# Fitting a nanobody to the ribonuclease P protein

The surface this nanobody covers has three parts: a helix bearing aromatic side chains, an exposed stretch of β-sheet, and a positively charged edge of lysine and arginine. It belongs to the protein component of ribonuclease P from Bacillota. Every structure and binding outcome here is computed, and none is measured.

Target sequence: MKQYESLKKSGDFSLVYHQGQSKANRQLVMYIRENGLGKNRLGISVSKKIGNSVVRHRLTRVIREVYRLNKEELIQGLDIVVIARGGAKGKGYEDLKGSFFHLAGLHKIVKK

Starting nanobody: EVQLVESGGGLVQAGGSLRLSCVASGIGASLDYMAWYRQPPGNERDWVATIMNDRIYYADSVKGRFTVSRDNAKNTLYLQMNSLEPEDTATYYCWDLEQRIWGQGTLVTVSS

Numbering runs sequentially along each chain, not by an antibody scheme. Target residues are labelled as such, and all others belong to the nanobody, whose binding loops are CDR1, CDR2 and CDR3. Each variant is built on and compared with the parent, the best design so far.

## Across the binding loops

Q: Gly28 hydrogen-bonds to target Lys49, Asp32 to target Ser47 and the adjoining backbone, and Asn53 to the backbone of target Val46. Do G28V, D32Q and N53R compromise recognition?

A: Yes, predicted recognition is severely compromised, and no reliable pose emerges. Removing an acid and adding arginine may be a poor match for this positive edge.

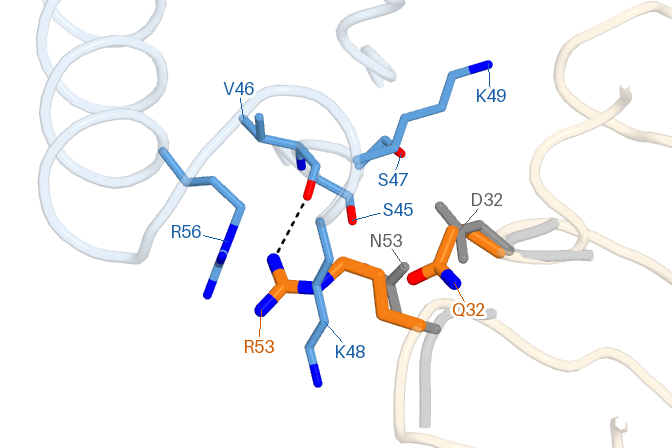
N53R and D32Q near target Val46, Ser47 and Lys48, with old side chains gray, new ones orange and target residues blue. The close-ups each come from a single predicted structure, whose polar contacts are dashed; the text goes by what most predictions agree on, which may be fewer bonds.

Q: Asp54 pairs with target Lys48, while Tyr57, Leu97 and Arg100 touch target Ser10, Tyr17 and Ser22, respectively. Is weaker binding predicted with D54A, Y57Q, L97M and R100Y?

A: Yes, much weaker binding is predicted. The nanobody cannot be placed with confidence, and no single substitution can be blamed.

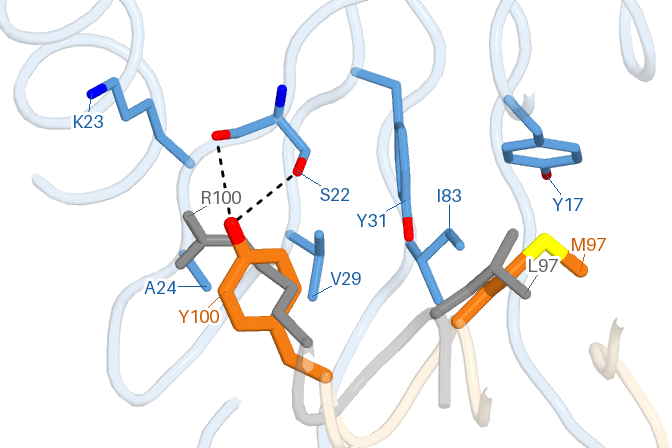
R100Y and L97M near target Tyr17, Ser22 and Tyr31.

Q: Asn53 lies against target Lys48 as well as bonding to target Val46. Would ordering N53Y give me a better predicted binder?

A: No, a far worse one is predicted, with no dependable pose. An aromatic ring may be too bulky so near the target backbone.

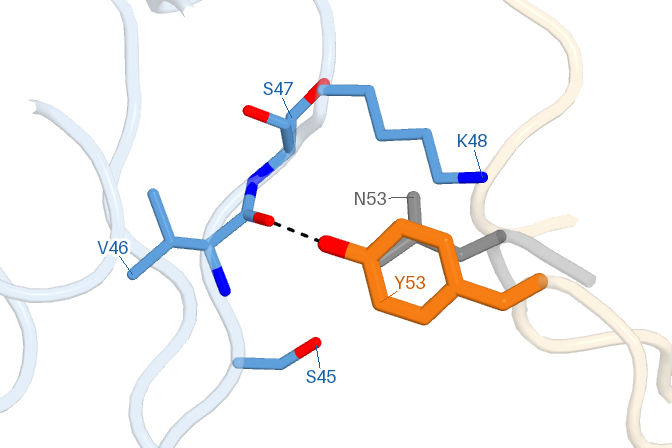
N53Y beside target Val46 and Lys48.

Q: Met52 in CDR2 rests on target Phe13 and Tyr17. Should M52V go into affinity maturation?

A: Optional; predicted binding is about the same, so the parent stays. Valine reaches only target Tyr17, suggesting that methionine's extra length is dispensable.

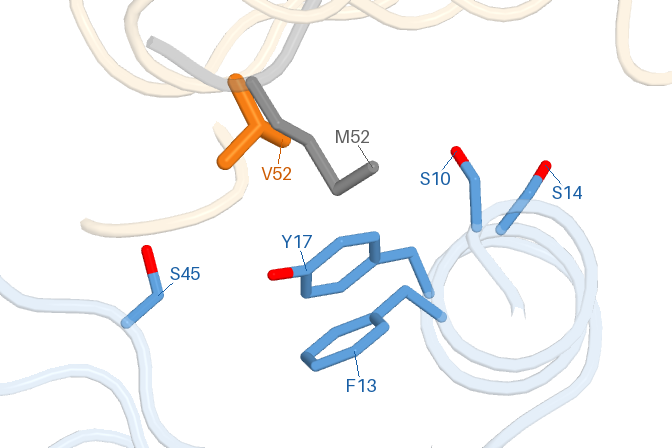
M52V beside target Phe13 and Tyr17.

Q: Ser30 in CDR1 grazes target Lys49. Does S30Q compromise recognition?

A: Yes, modelled recognition suffers. Glutamine leans on that lysine, but Gly28 and Gln99 lose hydrogen bonds to the target, which may outweigh the added packing.

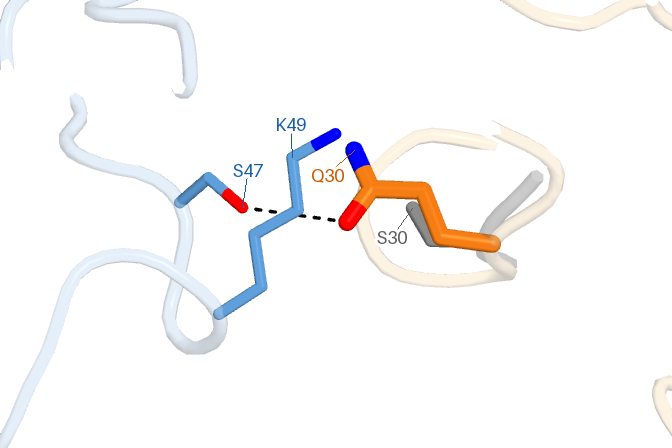
S30Q near target Ser47 and Lys49.

## The sheet and its borders

Q: Tyr33 hydrogen-bonds to target Ser45, Arg55 brushes target Ser10, and Arg100 bonds to target Ser22. Is weaker binding expected with Y33F, R55T and R100I?

A: Yes, weaker binding is expected. Phe33 and Ile100 still sit against the sheet but form no hydrogen bonds there, and Thr55 makes no lasting contact. The target's serines may prefer polar partners.

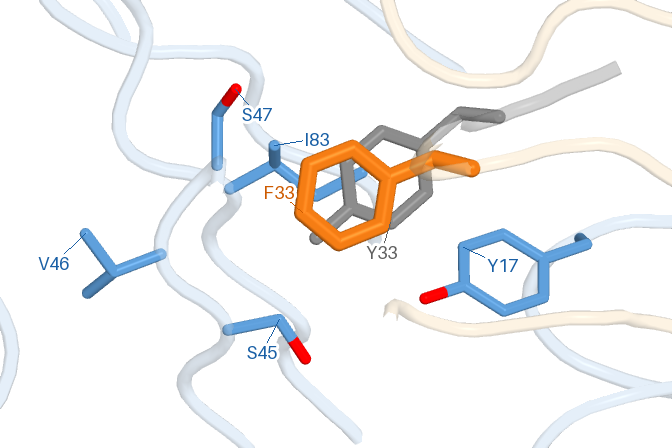
Y33F among target Ser45, Ser47 and Ile83.

Q: Asp32 bonds to target Ser47, Leu97 touches target Tyr17, and Glu98 forms salt bridges with target Lys49 and Arg85. Would ordering D32G, L97K and E98V give me a better predicted binder?

A: No, the prediction is far worse and the pose uncertain. Losing two acids while adding lysine probably works against the target's positive charge.

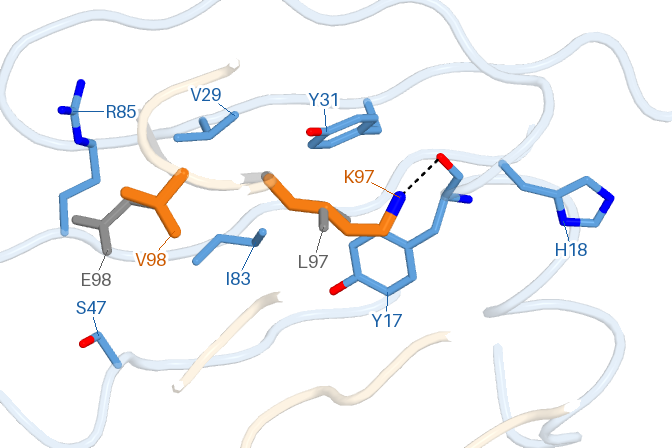
L97K and E98V near target Tyr17, Tyr31 and Arg85.

Q: Asn53 and Glu98 meet the target's charged edge, while Tyr57 and Leu97 meet its helix. Should N53L, Y57L, L97D and E98L go into affinity maturation?

A: No; together they sharply undermine predicted binding and leave no trustworthy pose. Lost salt bridges or an acid placed against aromatic rings could be responsible.

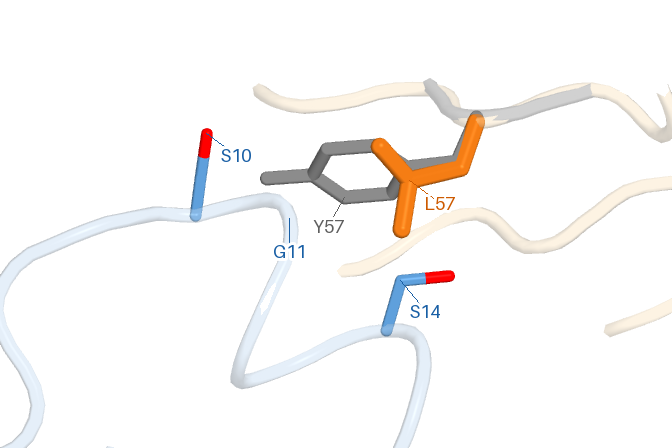
Y57L near target Ser10 and Ser14, with the variant laid onto the parent's pose.

Q: Ser30 skims target Lys49, Asp54 pairs with target Lys48, and Tyr57 covers target Ser10 and Ser14. Do S30L, D54Y and Y57W compromise recognition?

A: Yes, computed recognition falls steeply, with no clear placement. Larger, greasier side chains may suit these polar sites poorly.

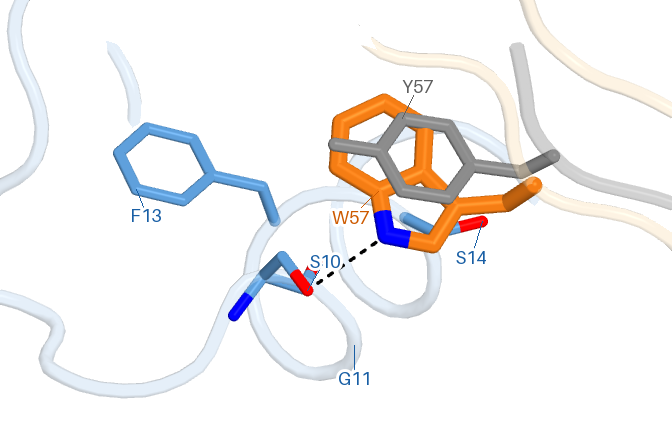
Y57W near target Ser10, Phe13 and Ser14.

Q: Gln99 in CDR3 hydrogen-bonds to target Arg85. Is the Q99D variant expected to bind less well than the parent?

A: Yes, weaker binding is predicted, even though aspartate forms a salt bridge with that arginine. The contacts do not explain the decline.

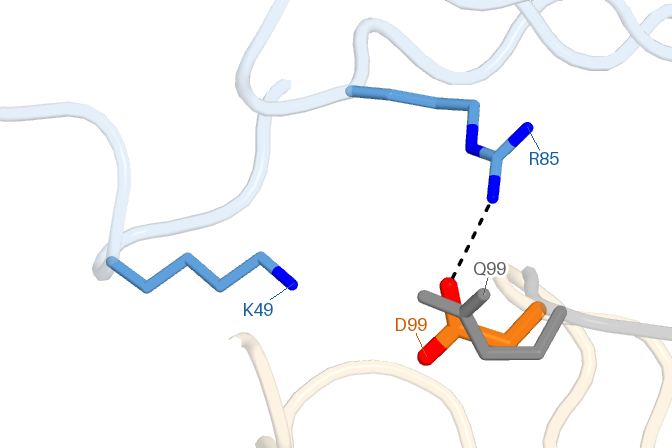
Q99D near target Lys49 and Arg85.

Q: Asp32 and Asn53 bond to the target backbone, while Arg55 and Trp95 only brush target Ser10 and Tyr31, respectively. Would ordering D32H, N53W, R55Y and W95M give me a better predicted binder?

A: No, a much worse one is expected, and its pose is unresolved. A large side chain at 53 is again one suspect, as is losing Asp32.

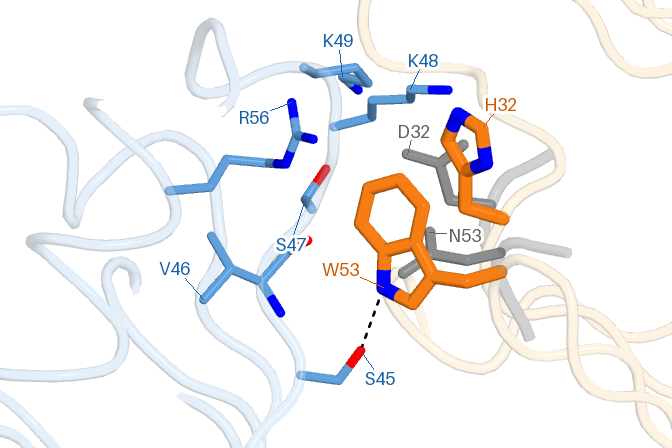
N53W and D32H near target Val46, Ser47 and Lys48.

Q: Trp95 has just a glancing contact with target Tyr31. Should W95N go into affinity maturation?

A: No; it lowers predicted binding. Asn95 has no persistent target contact, although Thr50 gains a hydrogen bond to target Ser14. Tryptophan may help support the shape of CDR3.

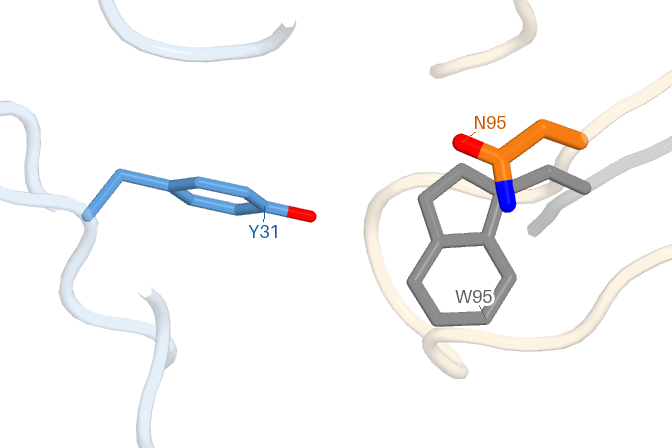
W95N near target Tyr31.

## The lysine pair and the aromatic patch

Q: Ser30 grazes target Lys49, while Tyr33, Asn53 and Gln99 hydrogen-bond to target Ser45, Val46 and Arg85, respectively. Do S30D, Y33H, N53L and Q99N compromise recognition?

A: No, predicted recognition improves, and this becomes the parent. Asp30 forms a salt bridge with target Lys49, and His33 and Asn99 preserve their predecessors' hydrogen bonds. Leu53 gives up the backbone bond but stays against target Lys48. The new charge pair may help, though Glu98 loses its bridge to target Arg85 and no substitution is tested separately.

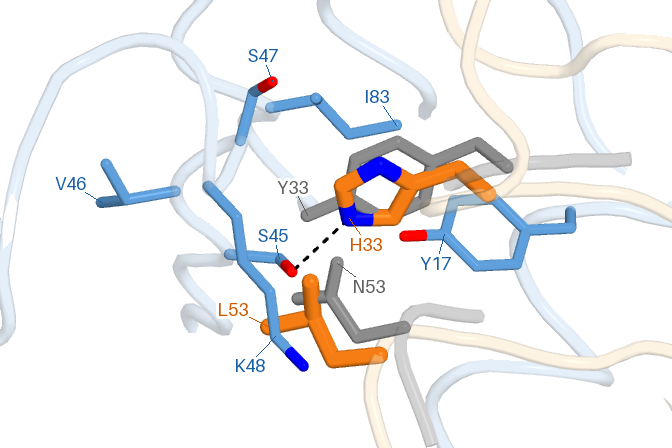
Y33H and N53L near target Ser45, Lys48 and Ile83.

Q: Met52 still touches target Phe13 and Tyr17. Is weaker binding expected with M52A?

A: No; better binding is predicted, and M52A is carried forward. Alanine keeps contact with target Tyr17, while Leu53 now reaches target Val46. A small side chain may let CDR2 settle, although valine brings no gain in the starting design.

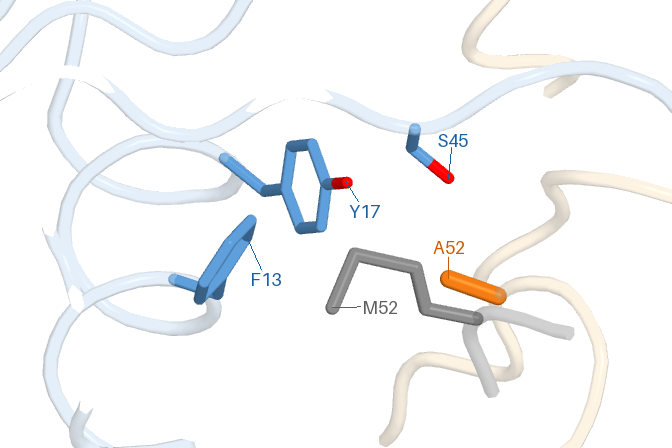
M52A beside target Phe13 and Tyr17.

Q: Asp32 and Asp54 both engage target Lys48, and Leu97 lies against target Tyr17 and Tyr31. Would ordering D32A, D54S and L97V give me a better predicted binder?

A: No, a far worse one is predicted. Ala32 and Ser54 lose steady contact, and valine retains only target Tyr31. The variant probably sacrifices both charge attraction and packing.

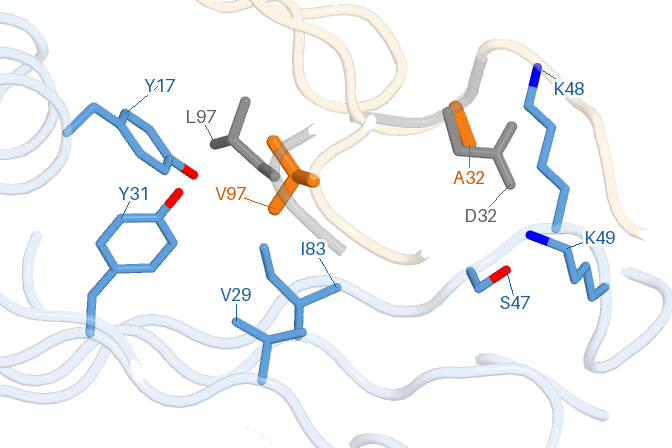
L97V and D32A near target Tyr17, Tyr31 and Lys48.

Q: Asp32 hydrogen-bonds to the backbone of target Lys48. Should D32N go into affinity maturation?

A: No; modelled binding weakens. Asparagine bonds to target Ser47 and touches target Lys48, but misses the backbone bond. Since the two side chains are similar in shape, aspartate's charge likely matters.

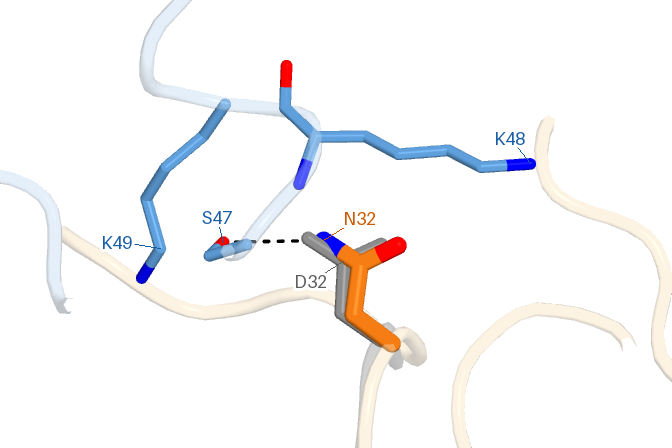
D32N beside target Ser47, Lys48 and Lys49.

Q: The parent keeps Asp32 and its backbone bond to target Lys48. Does D32T compromise recognition?

A: Yes, predicted recognition drops sharply. Threonine preserves that bond and touches target Ser47, while Leu53 loses target Val46. The bond alone seems insufficient, and a neutral, branched side chain may fit poorly.

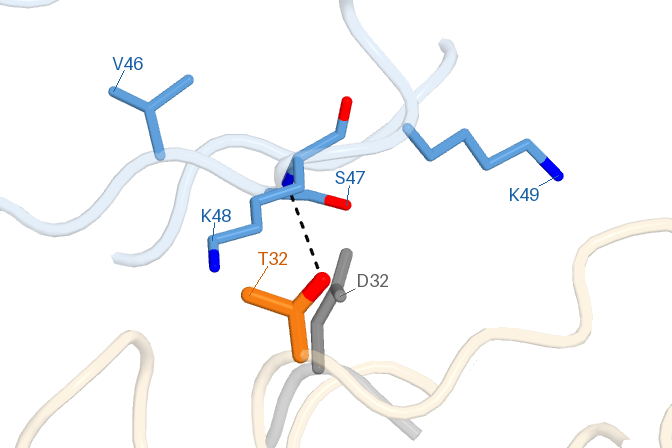
D32T near target Val46, Ser47 and Lys48.

Q: Arg55 now touches target Phe13, Tyr57 covers target Ser10, Phe13 and Ser14, and Leu97 meets target Tyr17 and Tyr31. Is weaker binding predicted with R55M, Y57N and L97F?

A: No; better binding is expected, and all three are kept. Met55 rests on target Ser10 and Phe13, Asn57 hydrogen-bonds to target Ser10, and Phe97 adds target His18 to leucine's contacts. Broader aromatic packing is a plausible contributor, but the three effects cannot be separated.

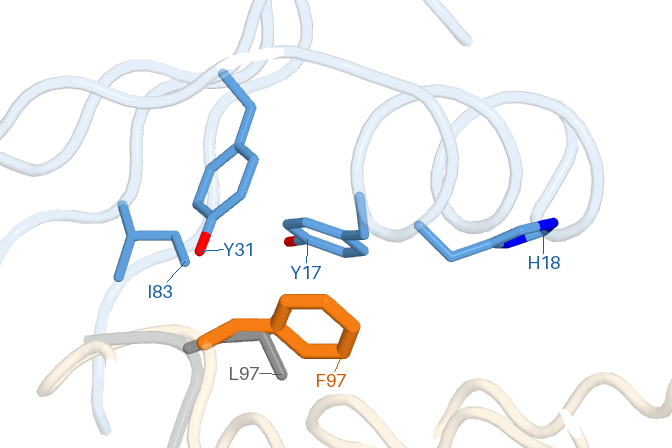
L97F among target Tyr17, His18 and Tyr31.

## The whole interface

The best design carries S30D, Y33H, M52A, N53L, R55M, Y57N, L97F and Q99N. It is predicted to bind far better than the start, with a confidently modelled interface.

Final nanobody: EVQLVESGGGLVQAGGSLRLSCVASGIGADLDHMAWYRQPPGNERDWVATIALDMINYADSVKGRFTVSRDNAKNTLYLQMNSLEPEDTATYYCWDFENRIWGQGTLVTVSS

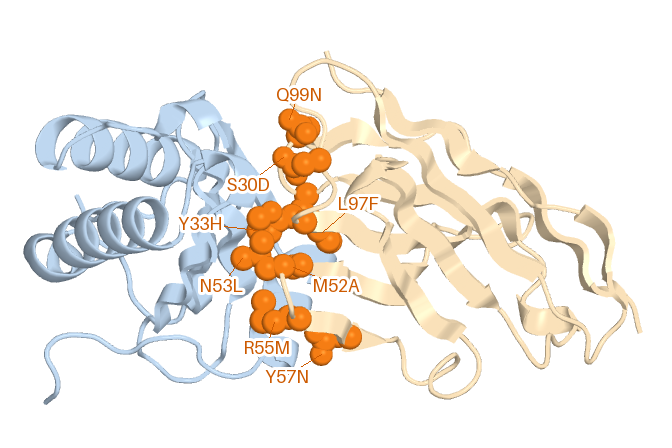
The final complex, with the target pale blue, the nanobody pale orange and substituted side chains as orange spheres.

Along the charged edge, the predictions favor acids: Asp32 and Asp54 for target Lys48, and Asp30 and Glu98 for target Lys49. Asp32 has the firmest support, since both single replacements fare worse.

On the sheet, they favor hydrogen-bonding side chains, with His33 meeting target Ser45 and Arg100 meeting target Ser22. Along the helix, they favor a small residue at 52, hydrophobic ones at 55 and 97, and a polar one at 57. Among these, only Ala52 is shown to help on its own.

The predictions argue against neutralizing Asp32, placing a bulky aromatic at 53, using glutamine at 30, or trading Trp95 for asparagine. Nor does every positive charge call for an acid: opposite target Arg85, they favor a neutral amide at 99.